The target is the bacterial flavin prenyltransferase UbiX.

Target sequence: MATTVKRIVLGISGASGAILAVTMLKAMRARPDWSVHLVVSEGAERTVRHELDLGLDELAELADTAHPIGDIGASIASGTFRTEGMVVMPCSMKTLAGVTHGFSNNLLLRAADVTLKERRKLVLVTRETPLSGIHLQNMAAMAGFGAVILPPMLTYYNHPRNMQDQNNHIVGKVLSEFGLEMPEFRRWGSPGQQAPYEPPPRTTNEPKQPTTPENQSRGATHELQ

Starting minibinder sequence: SEEEEEEAFAEFMALLKDFFADDSDSEGDQRALNEFLRIIEENPDLTAAEKYSIFKELLEKYS

The predicted pose of the binder on its target:
């Protein structure tokens, strides 16, 4: 049986949150049955460099295929090139407006337009705070067209240990729209792997505060301040 | 003429291409686009040449 590779388009626009796109790209490398088609806007180039100190070439190495933003002849610009859908992550309010109103003047906007007209799933990870009424109107319109509006909301009920746990959770919600799960990567031995947060011991030269109770056990870690 | 309308349409599309080439959010760009969209919704018969002129003026206004 020939293996059918599923395709997903990832668009990166000029909003804060470039780490979310990288998180998804790395997660998708665990899925050889999927092919990621990347398009990066000019605004996103600056955001990726500023937030992550990465260039376009380094970012493109994480994808299966990288398409220049100006290549309106790319495969993802055609409805006959089958995909499972598209994620715009992060999605700037300017890009949201462009998709909402049918502008297709660059490859990112064109691919989003193709995704909508072919009735494929479009997930917009809309990143801005606070939101204006016009931002909300555009989100409502896109939701009415069937797009998934997925702002990158922080969660705490899942007991995140660090920011990467938050990134993984947000990307996990995005992947779940396509029937995918975040890979179960153990990070033992990885640089930067951290245990759950533990506050540092107090380092004071002051004696422990007097306690009259029998319990001096807390006194050994008797903190201090 | 059809040629003049095609040229005006291409010119308007080029303006939009330049505008969306940098999709970083800015207050001025957001205000210009929002007002432009309101105007074209309220005035469905605008020509491409008129749209070009209006959007260019809004971009200057909010620069």
């Amino acid at each position: 049986m020939a293996t059918t590779v599923k395709r997903i388009v990832l668009g990166i626009s000029g909003a804060s949150g470039a780490i979310l796109a990288v998180t998804m790209l790395k997660a998708m490398r665990a899925r050889p049955d999927w092919s990621v088609h990347l398009v990066v806007s000019e605004g996103a180039e600056r955001t990726v460099r500023h937030e992550l100190d990465l260039g376009l070439d380094e970012l493109a190495e994480l994808a299966d295929t990288a398409h220049p933003i100006g290549d309106i002849g790319a495969s993802i610009a055609s409805g006959t090139f089958r995909t499972e859908g598209m994620v715009v992550m992060p999605c700037s309010m300017k890009t949201l407006a462009g998709v909402t109103h049918g502008f297709s003047n660059n490859l990112l906007l064109r691919a989003a337009d193709v995704t909508l007209k072919e009735r494929r799933k479009l997930v917009l990870v809309t990143r801005e705070t606070p939101l204006s009424g016009i931002h909300l109107q555009n989100m409502a319109a896109m939701a009415g067209f069937g797009a998934v509006i997925l702002p990158p909301m922080l969660t705490y009920y899942n007991h995140p240990r660090n920011m990467q746990d938050q990134n993984n959770h947000i990307v996990g919600k995005v992947l779940s729209e396509f029937g995918l799960e975040m890979p179960e990567f153990r990070r033992w031995g990885s640089p930067g792997q951290q245990a759950p947060y533990e506050p540092p011991p107090r380092t004071t030269n002051e004696p422990k505060q007097p306690t009259t109770p029998e319990n001096q056990s807390r006194g050994a870690t008797h903190e201090l301040q | 003429s059809e040629e003049e309308e095609e040229e005006a349409f291409a010119e308007f599309m080029a303006l939009l291409k330049d505008f969306f080439a940098d999709d970083s959010d800015s207050e001025g760009d957001q205000r210009a686009l929002n007002e432009f969209l309101r105007i074209i919704e309220e005035n469905p018969d605008l020509t491409a040449a008129e749209k070009y002129s209006i959007f260019k003026e809004l971009l200057e206004k909010y620069s």

All structures and outcomes described here are computed predictions that no measurement has verified.

## Variant 1

With F19E and L33F, predicted affinity is far lower than for the starting sequence, which remains the working design. Binder F19 originally rests against target K94 and hydrogen-bonds to it through the backbone, while binder L33 grazes target A97 and F103. The variant cannot be placed reliably on UbiX, so its contacts are unknown, and either mutation could be responsible.

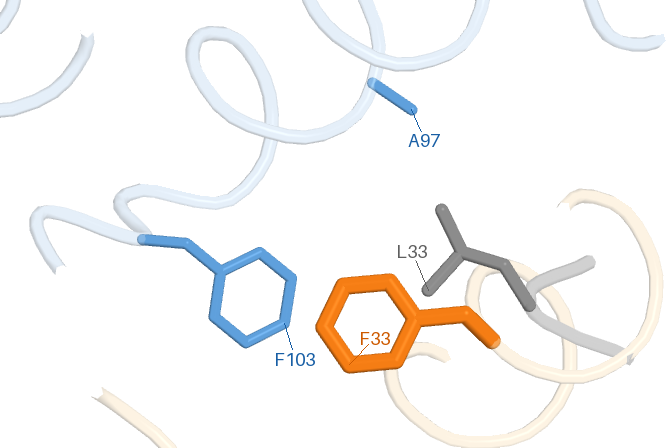
L33F overlaid on the working design's pose, with the old side chain gray, the new one orange, and target A97 and F103 blue. Only one of the repeated predictions is pictured each time, with dashes for its possible hydrogen bonds; the text goes by what most predictions agree on, which may be fewer bonds.

## Variant 2

K17R with D23G is predicted to impair binding severely. Binder K17 only brushes target N105, but D23, in the binder's loop, lies against target S13 and hydrogen-bonds with G14, S41, S92 and T95. No dependable complex emerges, plausibly because glycine lacks the carboxylate that supports much of this network.

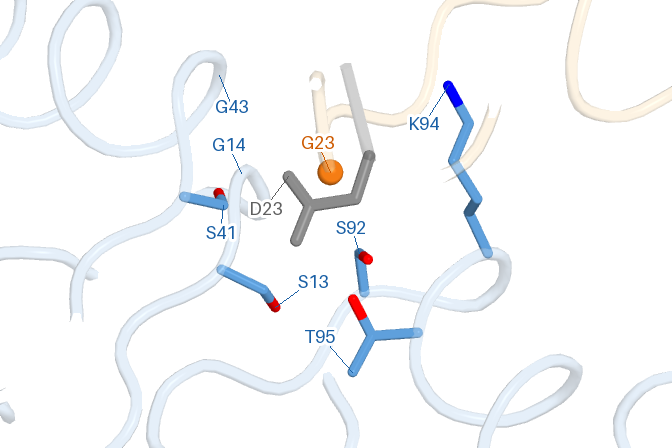
D23G among target S13, G14, S41, S92 and T95.

## Variant 3

The variant carrying E7A and D25N is superior by the score and becomes the working design. Binder position 7 makes no lasting contact before or after. Binder D25 sits near target E128, a like charge, whereas neutral N25 hydrogen-bonds to it. N25 also keeps the bond to the target backbone at M93 and trades the one at K94 for R127.

Relief of charge repulsion probably outweighs the hydrogen bonds lost between binder F20 and target N106 and between binder S24 and target R46, although E7A may contribute.

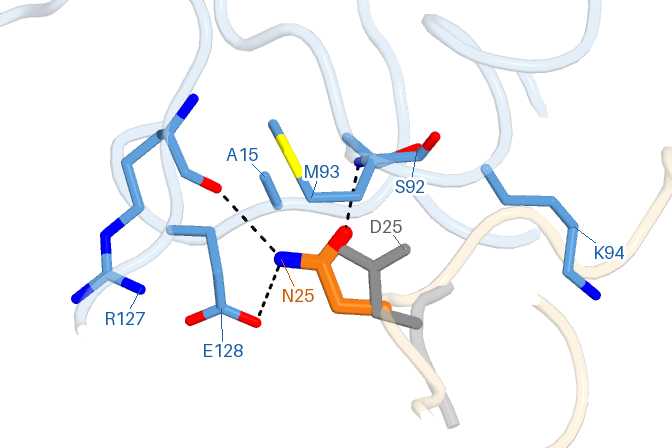
D25N beside target M93, K94, R127 and E128.

## Variant 4

Predicted affinity is lower with L16W and Q30E, and neither is kept. Binder W16 meets target F103 as leucine does, and binder E30 adds a hydrogen bond to target H135 and contact with M93. However, binder F20 and L33 lose their packing against target K94 and F103, respectively, which may cost more than the new contacts provide.

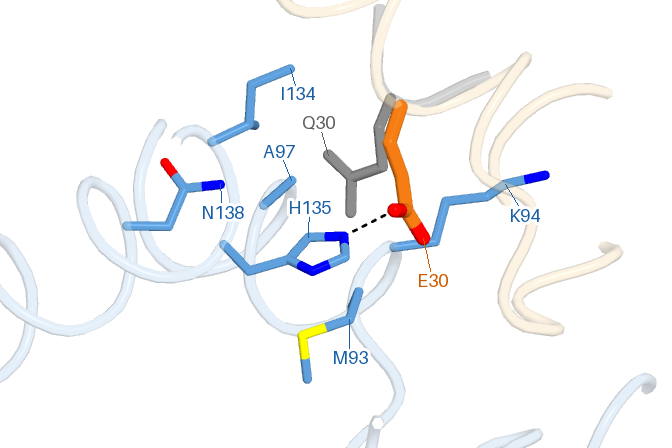
Q30E near target M93, I134 and H135.

## Variant 5

Q30V alone is predicted to improve binding and joins the working design. The glutamine, on the binder's second helix, leans on target H135, while valine nestles against M93, K94 and I134. A compact hydrophobic side chain appears to suit this largely nonpolar patch. Elsewhere, binder A21 gains a backbone hydrogen bond with target G43 and binder R31 reaches target I134, though binder N25 loses its bond to target E128.

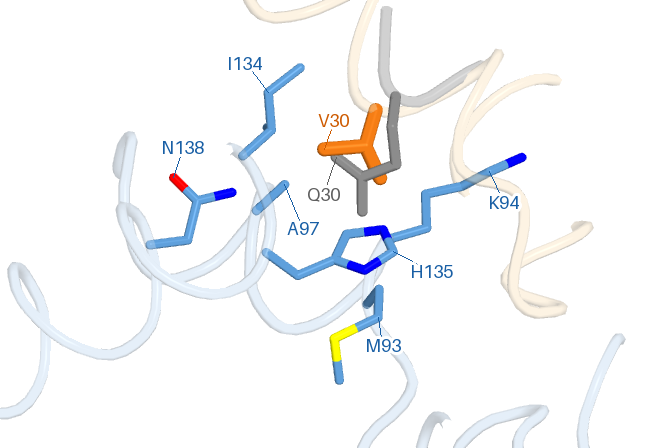
Q30V with target M93, K94, I134 and H135.

## Variant 6

K17Q and L37K give higher predicted affinity, and both are carried forward. Binder position 17 has no persistent partner in either form. Binder L37 lies against target H101 and F103, whereas K37 leaves F103 and hydrogen-bonds to the H101 backbone. Lysine may fit because it combines a nonpolar stem with a donor tip, but its effect is not isolated.

Binder L16 and F20 also gain contact with target N105, and binder N25 regains its bond to target E128, while binder V30 parts from target K94.

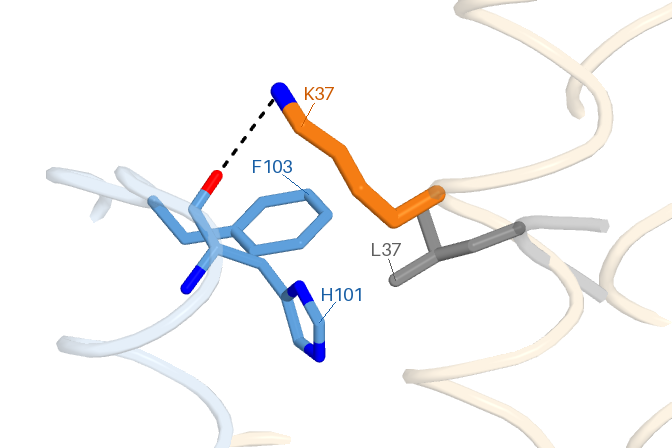
L37K next to target H101 and F103.

## Variant 7

Combining F19E with V30W is far inferior by the score. In the working design, V30 fits among target M93, A97, I134 and H135, and binder F19 lies along target K94. The variant has no trustworthy pose. Tryptophan may be too bulky, but F19E also appears in variant 1 and could account for both losses.

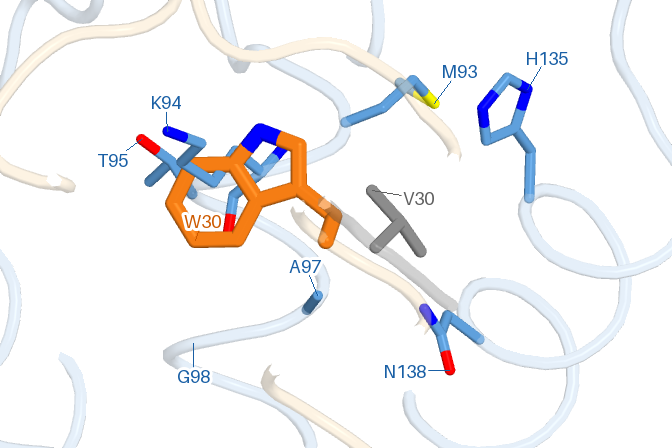
V30W superimposed on the working design's pose, near target M93, A97 and H135.

## Variant 8

D23L and V30M lower predicted affinity sharply, leaving the binder's placement uncertain. Leucine cannot reproduce the side-chain hydrogen bonds from binder D23 to target S41, T95 and the G14 backbone, a likely cause. Methionine may also crowd the patch that binder V30 occupies.

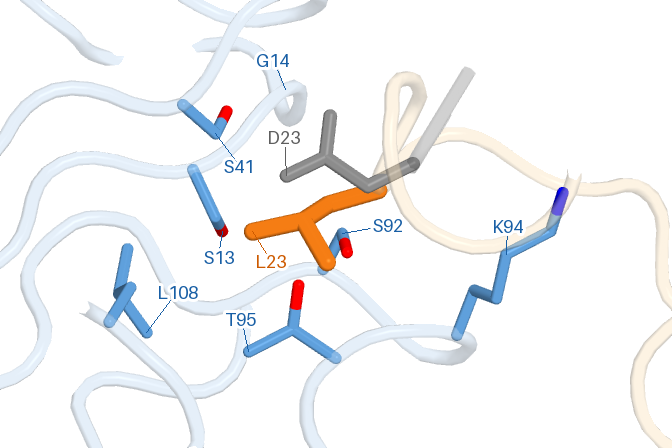
D23L laid onto the working design's pose, among target S13, G14, S41 and T95.

## Variant 9

D23S together with L33I is predicted to impair binding greatly. Binder L33 sits against target A97 and F103 in the working design, but the variant yields no reliable contacts to compare. Serine is polar, yet probably lacks the reach and charge to replace binder D23. The altered branching at position 33 could matter too.

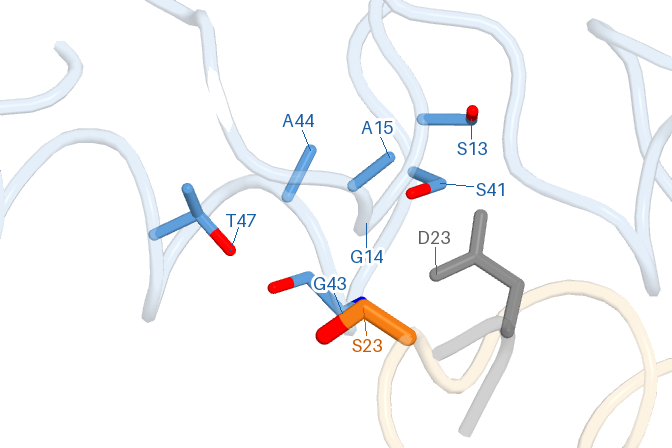
D23S overlaid on the working design's pose, near target S13, G14 and S41.

## Variant 10

With D22L and R31K, predicted affinity is much lower. Binder D22 hydrogen-bonds through its backbone to target K94, and binder R31 touches target I134. The replacements could in principle preserve both interactions, so these contacts do not explain why no convincing complex forms.

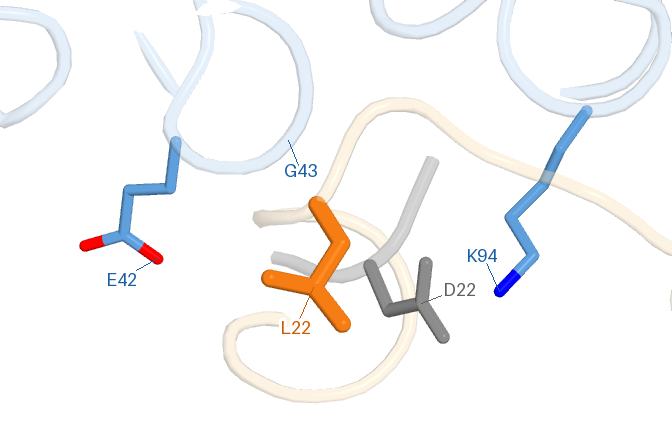
D22L placed on the working design's pose, beside target E42, G43 and K94.

## Variant 11

V30Q and K37L, which restore starting residues, are far inferior by the score. Binder Q30 still meets target I134 and H135 but misses M93 and A97. Binder L37 recovers target F103 at the expense of the hydrogen bond to the H101 backbone. Binder L16 and F20 also withdraw from target N105, and binder N25 from target E128. The working design keeps V30 and K37.

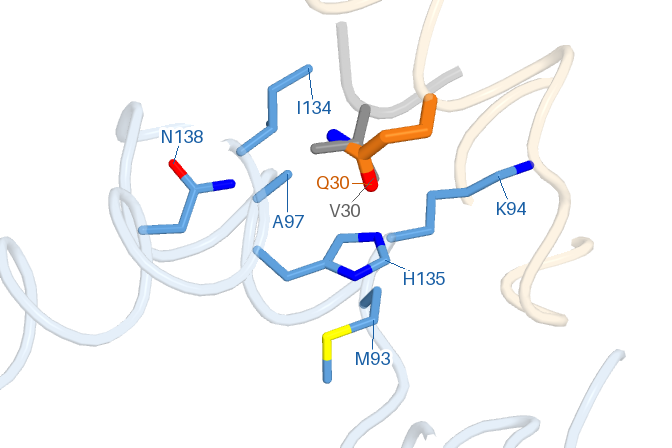
V30Q amid target M93, A97, I134 and H135.

## Variant 12

F19L plus L33F gives far lower predicted affinity, and no clear binding mode is found. Both mutations preserve hydrophobic character, which points to shape. Leucine may cover target K94 less well than binder F19 does, or phenylalanine may overfill the space beside target A97 and F103. L33F is shared with variant 1, but neither variant isolates it.

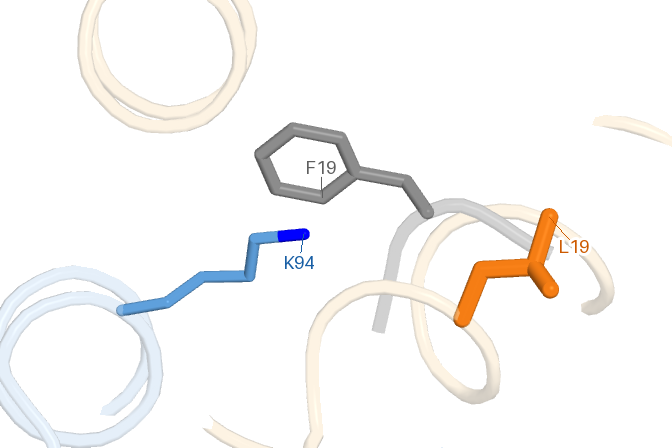
F19L superimposed on the working design's pose, next to target K94.

## Variant 13

M13N and S24G are predicted to improve binding, and both enter the working design. Binder position 13 only skims target N105 before and after. Binder S24 has glancing contact with target G14, S92 and K94, whereas G24 forms a backbone-to-backbone hydrogen bond with K94. Binder A21 also gains contact with target E42, while binder N25 loses its bond to target E128. Glycine's flexibility may let the loop settle closer, though M13N could share the credit.

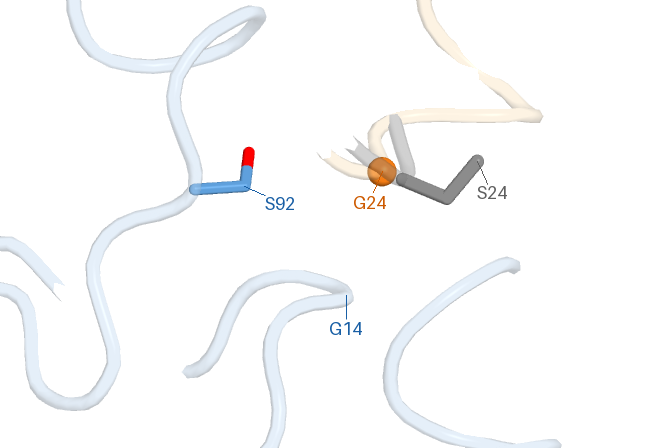
S24G beside target G14 and S92.

## Variant 14

The pairing of L16Y and G24F is far inferior by the score and is set aside. Binder L16 normally contacts target F103 and N105, and binder G24 bonds to the target K94 backbone. Without a credible pose the cause is uncertain, but either aromatic ring could be too large for its site.

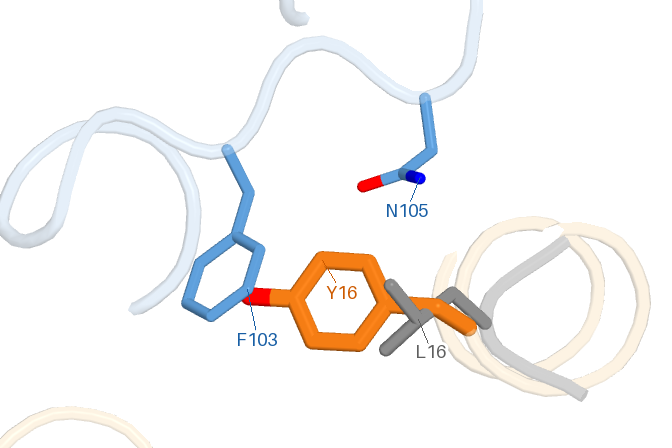
L16Y laid onto the working design's pose, near target F103 and N105.

## Variant 15

Predicted affinity is much lower with F20N and D29E, so the working design stands. Binder F20 spans target K94, G98, F103, N105 and L109, and binder D29 forms a salt bridge with K94. The variant's placement is unresolved. Small, polar asparagine probably cannot fill the ring's space, while glutamate keeps the charge but may misposition it.

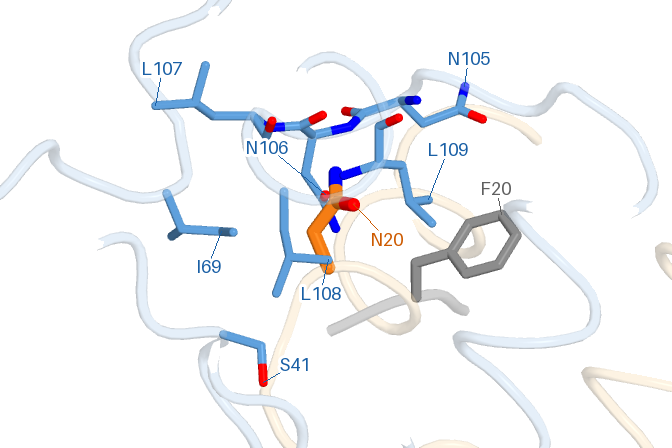
F20N overlaid on the working design's pose, with target N105, N106 and L109.

## What UbiX wants from a binder

The best design is variant 13, whose predicted affinity is far higher than at the start and whose interface is modelled with confidence. It carries E7A, M13N, K17Q, S24G, D25N, Q30V and L37K.

Final sequence: SEEEEEAAFAEFNALLQDFFADDGNSEGDVRALNEFKRIIEENPDLTAAEKYSIFKELLEKYS

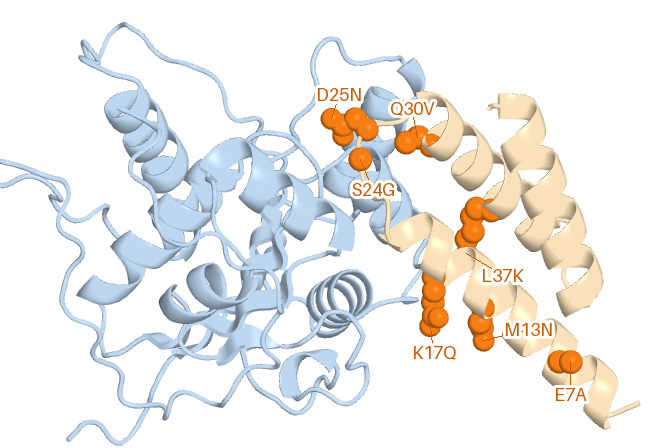
The final complex, with the target pale blue, the binder pale orange and side chains that differ from the start as orange spheres.

The predictions favor a binder loop rich in hydrogen bonds: aspartate at 23 for the target site around G14, S41 and T95, glycine at 24, and neutral asparagine at 25 beside target E128. Aspartates at binder positions 22 and 29 pair with target R46 and K94, respectively.

On the helices, they favor keeping hydrophobic L16, F19, F20 and L33 over the target surface around K94, A97 and F103. Binder position 30 does best with compact, nonpolar valine against target M93 and I134, and position 37 with lysine reaching the target H101 backbone.

They disfavor replacing binder D22, D23, F19 or F20, placing an acid beside target E128, and adding bulk at binder positions 16, 24, 30 or 33. Only Q30V is tested alone, so the other preferences are inferred from paired mutations and modelled contacts.